# Mutations in a minibinder against a Streptomyces DUF4240 domain-containing protein

Target sequence: MNTDEFWHVIDTARSHTTTDHPFDEALVDLLTRRSTQDILAYEERFDALHDALHRWDVWAAAYLIGGGCSDDSFMDFRAGLIAQGRKWYERAATAPDSLADHPEVVRDALHLPCRRGSTAQDRR

Starting binder sequence: MSDKVADALIEVGEEIARRHPDRAERIRALISEFRAQMTDELTPELADAFELLYDELEEVLGEESFDRLYYRAFAAR

The two are predicted to dock like this:
């Protein structure tokens, strides 16, 4: 799964998200239709993007804008930034202090339940 | 890395210490530890030093007043 395919999966899951069908369920629905190889490739790319945000400046943005950040909240925040799509992910990765101008994005990322690909694999 | 966040927090901390002499020794000790732990990587020591300083300043000033002072200092950079 290449980068464009990865973000297409994220974007499609976002487009399927409703009040009654949250993002993590929409994502699982899409991934369960894929091969085991595609799901593992998705997970590898998700983990790489998630690990790339394990930085002081990203954590500080979550803490100051979100009003605190536990280890679990920081894990969820980084997953939530991926769930916001390529634009916001790349902005957070390159200039996390600019998120102070967009507190709604930080708040949404902290509360958006995004699961790793292993959850989808477990439900197959 | 965001030098703006660290610089703004330290600036606010020094201002609160000036306004609150009976808390100033603790505030300045927390600032000193935070400076000593600053690095590009998120370490447990840096996170702890940040949280201790942040929590002390918020406790001294109150959440609303601390937030206004912090964001004014941050915006000035």
């Amino acid at each position: 799964m290449n980068t464009d395919e990865f973000w297409h999966v994220i974007d499609t899951a976002r487009s399927h998200t409703t009040t009654d069908h949250p993002f993590d369920e929409a994502l699982v629905d899409l991934l369960t239709r894929r091969s085991t190889q595609d799901i593992l490739a998705y997970e590898e790319r998700f983990d790489a993007l998630h690990d790339a945000l394990h930085r002081w400046d990203v954590w500080a943005a979550a803490y100051l804008i979100g009003g605190g950040c536990s280890d679990d909240s920081f894990m969820d925040f980084r997953a939530g930034l991926i769930a916001q799509g390529r634009k916001w992910y790349e902005r957070a990765a390159t200039a996390p202090d600019s998120l102070a101008d967009h507190p709604e994005v930080v708040r949404d990322a902290l509360h958006l339940p995004c699961r790793r690909g292993s959850t989808a694999q477990d439900r197959r | 890395m965001s030098d703006k966040v660290a610089d703004a927090l330290i600036e606010v901390g020094e201002e609160i210490a000036r306004r609150h002499p009976d808390r100033a020794e603790r505030i300045r000790a927390l600032i000193s530890e935070f400076r000593a732990q600053m690095t590009d990587e998120l370490t447990p020591e840096l996170a702890d030093a940040f949280e201790l300083l942040y929590d002390e300043l918020e406790e001294v000033l109150g959440e609303e007043s601390f937030d206004r002072l912090y964001y004014r200092a941050f915006a000035a950079r």

Every structure and binding effect described here was computed, not measured.

## 1. A47->T

It was through A47->T that the binder was modified, and its predicted affinity rose. The starting design had no reliable placement on the target, whereas the mutant docked with T47, in helix 3, against target W59. Threonine's extra bulk may have helped it reach the indole ring. This mutant became the parent sequence.

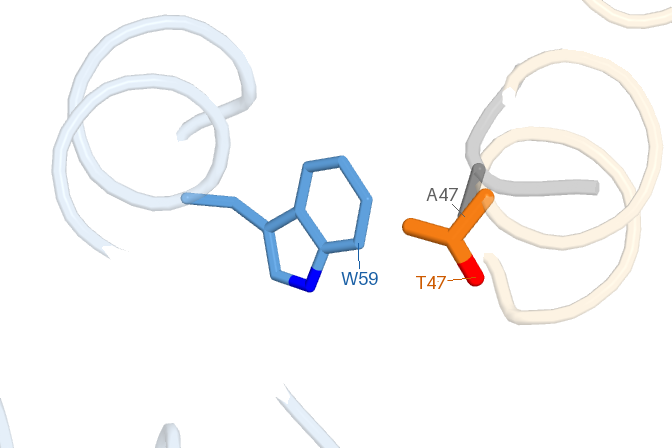
Binder A47->T beside target W59, with the old side chain in gray, the new in orange and target residues in blue. Dashes in these pictures mark polar contacts in a single prediction; the description keeps to bonds found in a majority of the models.

## 2. L42->T + L46->P + F74->W

Mutant L42->T + L46->P + F74->W; predicted binding sharply diminished. The binder's loop residue L42 had lain against target H54, R55, W56, W59 and F74, while helix 3's L46 met W56 and helix 4's F74 grazed D97. No dependable pose remained. A polar threonine or a helix-disrupting proline could explain this, but the three effects could not be separated.

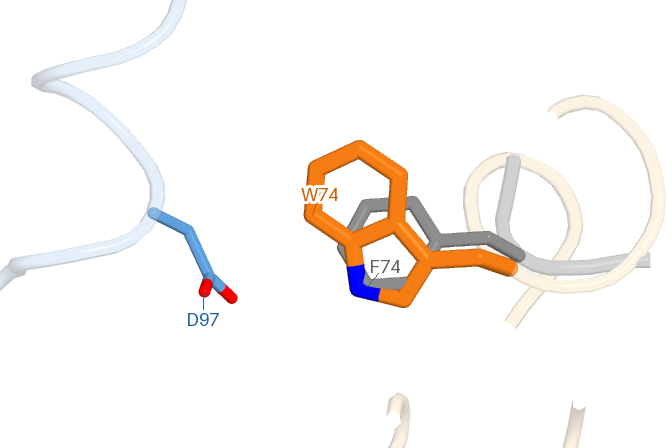
Binder F74->W near target D97, with the mutant overlaid on the parent's pose.

## 3. L42->H

Predicted affinity class for L42->H: severely compromised. With this mutation alone, the binder no longer docked convincingly. Leucine had nestled among five target residues, including W56, W59 and F74, and the more polar, rigid imidazole probably suited that largely aromatic patch poorly.

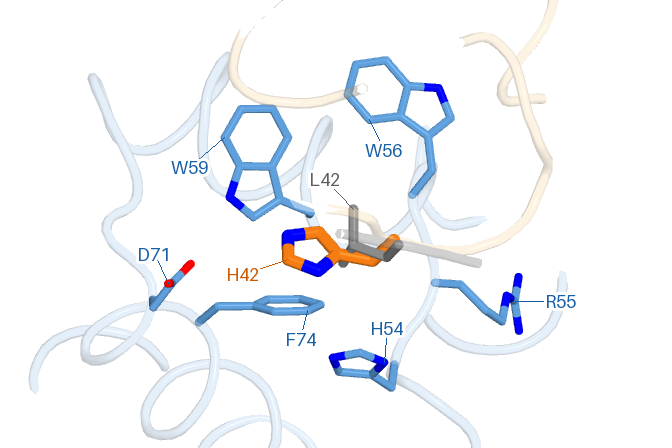
Binder L42->H with target H54, R55, W56, W59, D71 and F74.

## 4. V5->D

The V5->D mutant was predicted to lose much of its affinity. In helix 1, V5 had rested on target W56, A60 and L64; with aspartate, the pose became uncertain. Burying a carboxylate against nonpolar side chains likely cost water interactions that the surface could not replace.

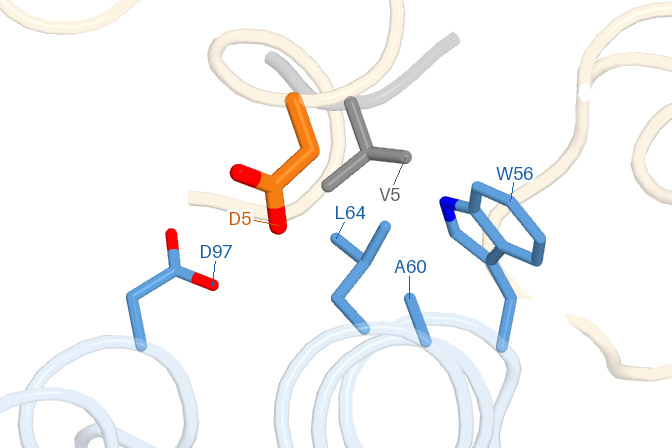
Binder V5->D with target W56, A60, L64 and D97.

## 5. F34->M

With F34->M as the modification, predicted affinity fell. F34, in helix 2, had leaned on target W56, but methionine made no lasting contact with the target. A flexible chain apparently could not stand in for the flat ring.

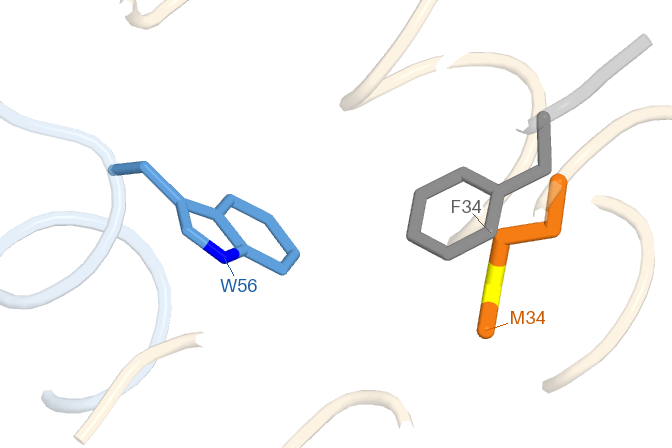
Binder F34->M beside target W56.

## 6. F50->L

Mutant F50->L; computed binding greatly diminished. From helix 3, F50 had spanned target W56, W59 and Y63, and the leucine mutant had no well-defined pose. Both side chains are hydrophobic, so this aromatic cluster seemed to need phenylalanine's reach or shape as well.

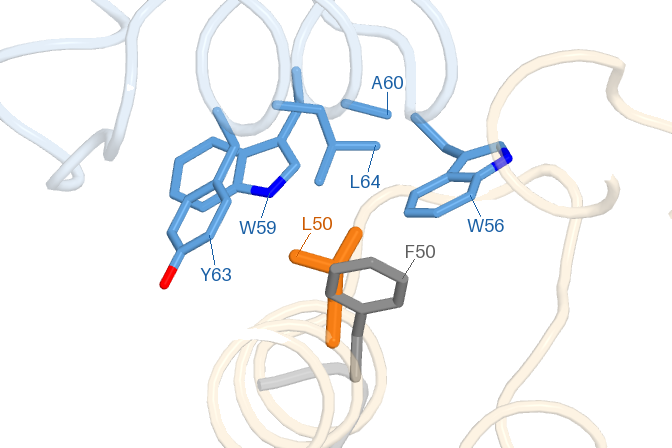
Binder F50->L with target W56, W59, A60, Y63 and L64.

## 7. D3->Y + F50->L + E51->K

Predicted affinity class for D3->Y + F50->L + E51->K: compromised. D3, in the N-terminal loop, had made no persistent contact, and E51, in helix 3, had lain along target W59 and Y63. F50's ring was again missing, and docking was again unreliable. The decline was milder than with F50->L alone, for reasons the contacts did not reveal.

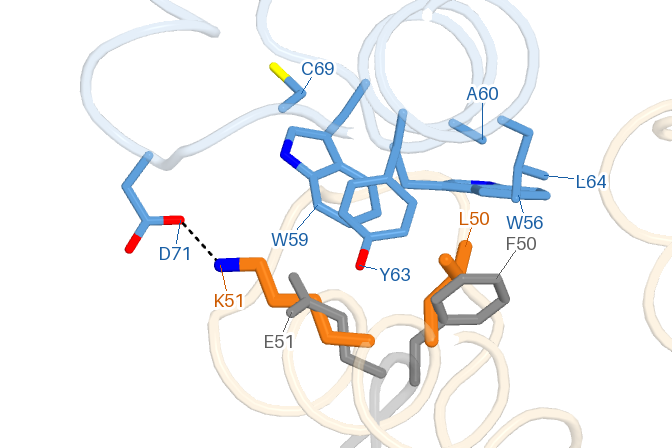
Binder F50->L + E51->K with target W56, W59, A60, Y63, L64, C69 and D71.

## 8. V5->F

The V5->F mutant was predicted to gain substantial affinity. Where valine had touched target W56, A60 and L64, phenylalanine covered A60, A61, L64, I65, P96 and D97. The larger ring seemed to fill a mostly nonpolar patch that valine only partly occupied.

Elsewhere, binder K4 met target D97, binder F74 reached A100, and binder D40 formed a backbone-to-backbone hydrogen bond with W56. This mutant, retaining T47, became the parent sequence.

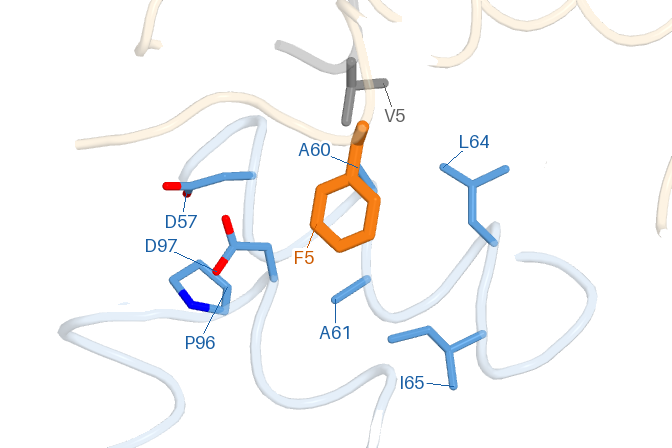
Binder V5->F with target D57, A60, A61, L64, I65, P96 and D97.

## 9. M38->R + E41->V + L46->S

The binder was altered through M38->R + E41->V + L46->S, and its modelled affinity fell. Loop residue M38 and helical L46 had both pressed on target W56; arginine held no contact and serine only brushed it. Loop position 41 skimmed W56 before and after. Binder A6 gained contact with W56, but binder D3 lost a hydrogen bond to it. Thinner nonpolar cover around the indole was a plausible cause, though no mutation was isolated.

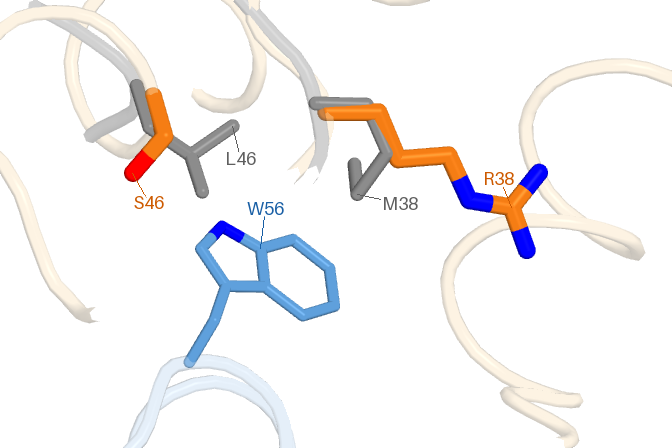
Binder L46->S + M38->R beside target W56.

## 10. F5->I + E45->S + D55->E

Mutant F5->I + E45->S + D55->E; predicted binding diminished. Isoleucine kept target A60, A61 and D97 and added D57, but gave up L64, I65 and P96. In helix 3, position 45 still made no regular contact and position 55 still grazed Y63.

Binder D3 settled against target W56 and binder Y71 against A100, while D40's backbone hydrogen bond disappeared. The smaller residue at position 5 was the likeliest cause, although it was not tested alone.

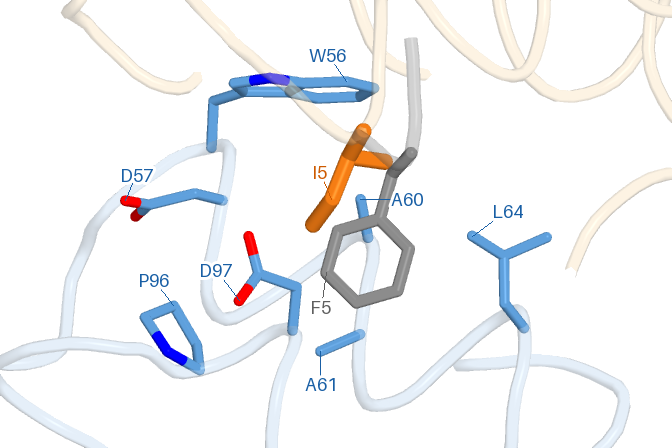
Binder F5->I with target W56, D57, A60, A61, L64, P96 and D97.

## 11. K4->I + L46->R + E51->M

Computed affinity class for K4->I + L46->R + E51->M: heavily compromised. K4, in helix 1, had contacted target D97, L46 had met W56, and E51 had met Y63. The mutant found no credible pose. Removing a positive charge near D97 or introducing one at L46's nonpolar contact might have hurt, but E51->M could also have contributed.

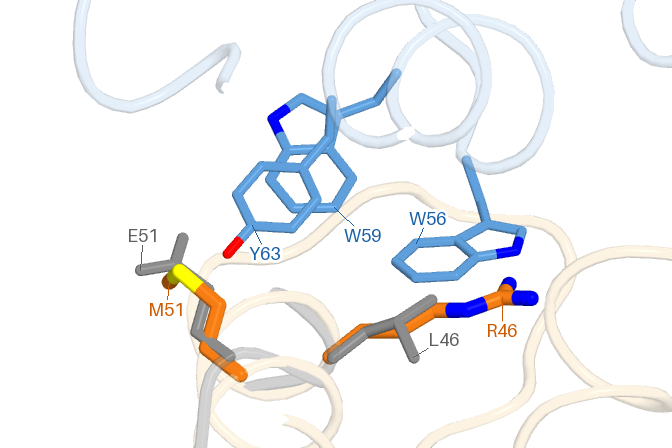
Binder E51->M + L46->R with target W56, W59 and Y63.

## 12. M1->P + K4->R + M38->Y

The M1->P + K4->R + M38->Y mutant was expected to gain affinity. Neither residue at the N-terminus engaged the target consistently. R4 kept lysine's contact with target D97, and Y38 kept methionine's with W56. Arginine may have suited the carboxylate better, or tyrosine the indole, but the unchanged partners left the gain unexplained. All three mutations entered the parent sequence.

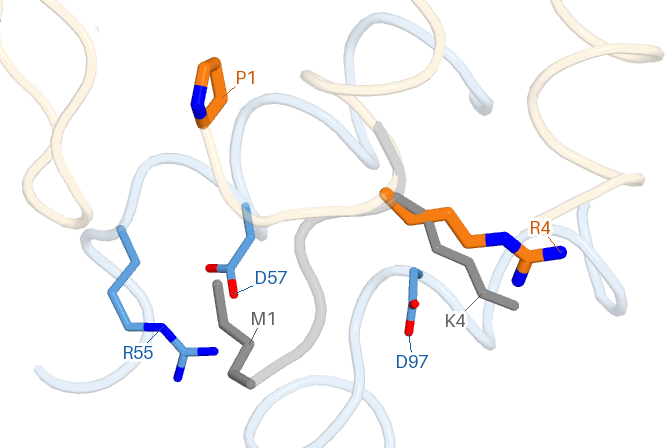
Binder K4->R + M1->P with target R55, D57 and D97.

## 13. F74->M

Through F74->M the binder was changed in helix 4, and its predicted affinity fell steeply. The ring had rested on target D97 and A100, whereas methionine maintained no contact. Binder R4 gained a hydrogen bond to D97 involving the backbone, but binder Y54 lost target Y63. The phenyl ring may therefore have helped seat the wider interface.

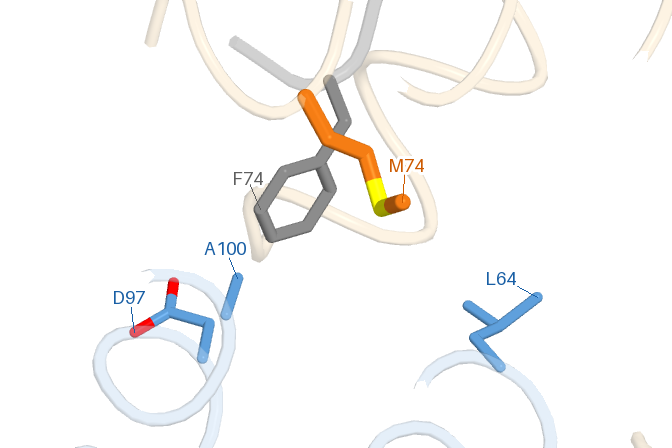
Binder F74->M with target L64, D97 and A100.

## 14. Y70->V

Mutant Y70->V; modelled binding strongly diminished. Y70, also in helix 4, had lain on target L64, which valine was probably too short to reach. Binder R4 and F74 both lost target D97 as well, suggesting that the tyrosine supported contacts beyond its own.

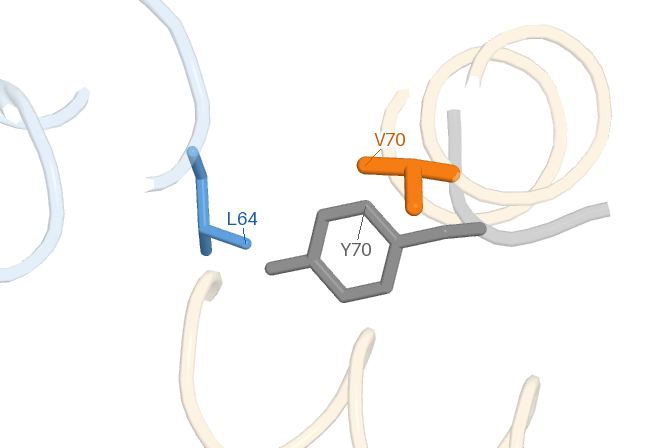
Binder Y70->V beside target L64.

## 15. D3->S

Predicted affinity class for D3->S: compromised. D3 had hydrogen-bonded to target W56, while serine only brushed W56 and D57. The shorter, neutral side chain was presumably a poorer hydrogen-bond partner there.

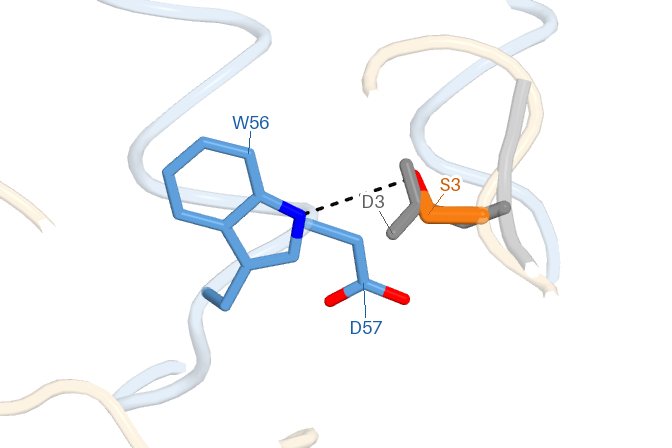
Binder D3->S with target W56 and D57.

## 16. L42->V

The L42->V mutant was predicted to keep roughly the affinity of the parent sequence, which stayed in place. Valine lost target W56 but retained H54, R55, W59 and F74. Set beside L42->H, made on an earlier parent, this suggested that nonpolar character mattered more here than exact length.

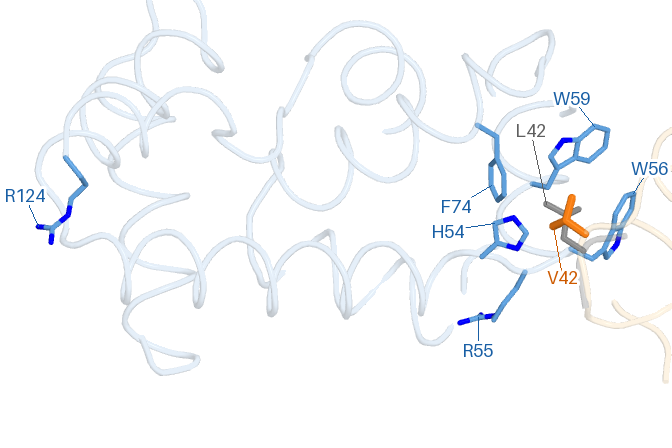
Binder L42->V with target H54, R55, W56, W59, F74 and R124.

## The resulting design and the target's preferences

The best design was mutant 12, carrying M1->P + K4->R + V5->F + M38->Y + A47->T. It had a confidently modelled interface and far better predicted binding than the start.

Final binder sequence: PSDRFADALIEVGEEIARRHPDRAERIRALISEFRAQYTDELTPELTDAFELLYDELEEVLGEESFDRLYYRAFAAR

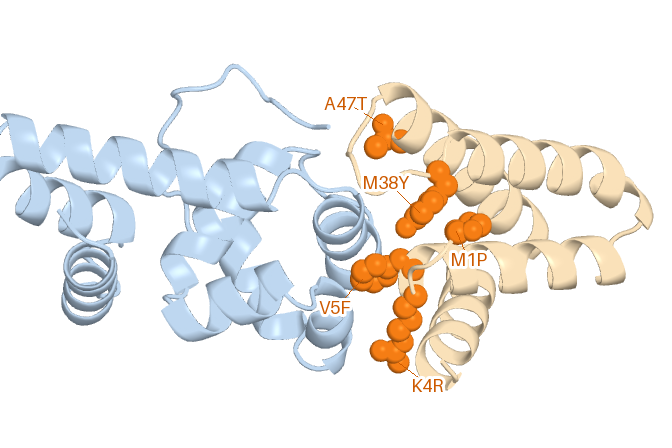
The final complex, with the target pale blue, the binder pale orange and side chains differing from the start as orange spheres.

The predictions favored enclosing target W56 with aromatic and aliphatic side chains, here binder F34, Y38, L42, L46 and F50, with hydrogen bonds from D3 and the D40 backbone. Near target W59, they favored threonine over alanine at binder position 47 and accepted leucine or valine at 42.

They also favored rings at binder F5, across the patch from target A60 to I65 and P96; at F50, against the target's aromatic cluster; at Y70, on L64; and at F74, on D97 and A100. Binder E51 and Y54 bordered target Y63, and a basic residue at position 4 accompanied contact with D97, though none of these was tested alone.

The predictions disfavored aspartate at binder position 5, histidine at 42, serine at 3, and the nonaromatic replacements tried at 34, 50, 70 and 74. Every mutant that replaced L46 also fared worse, although each carried other mutations.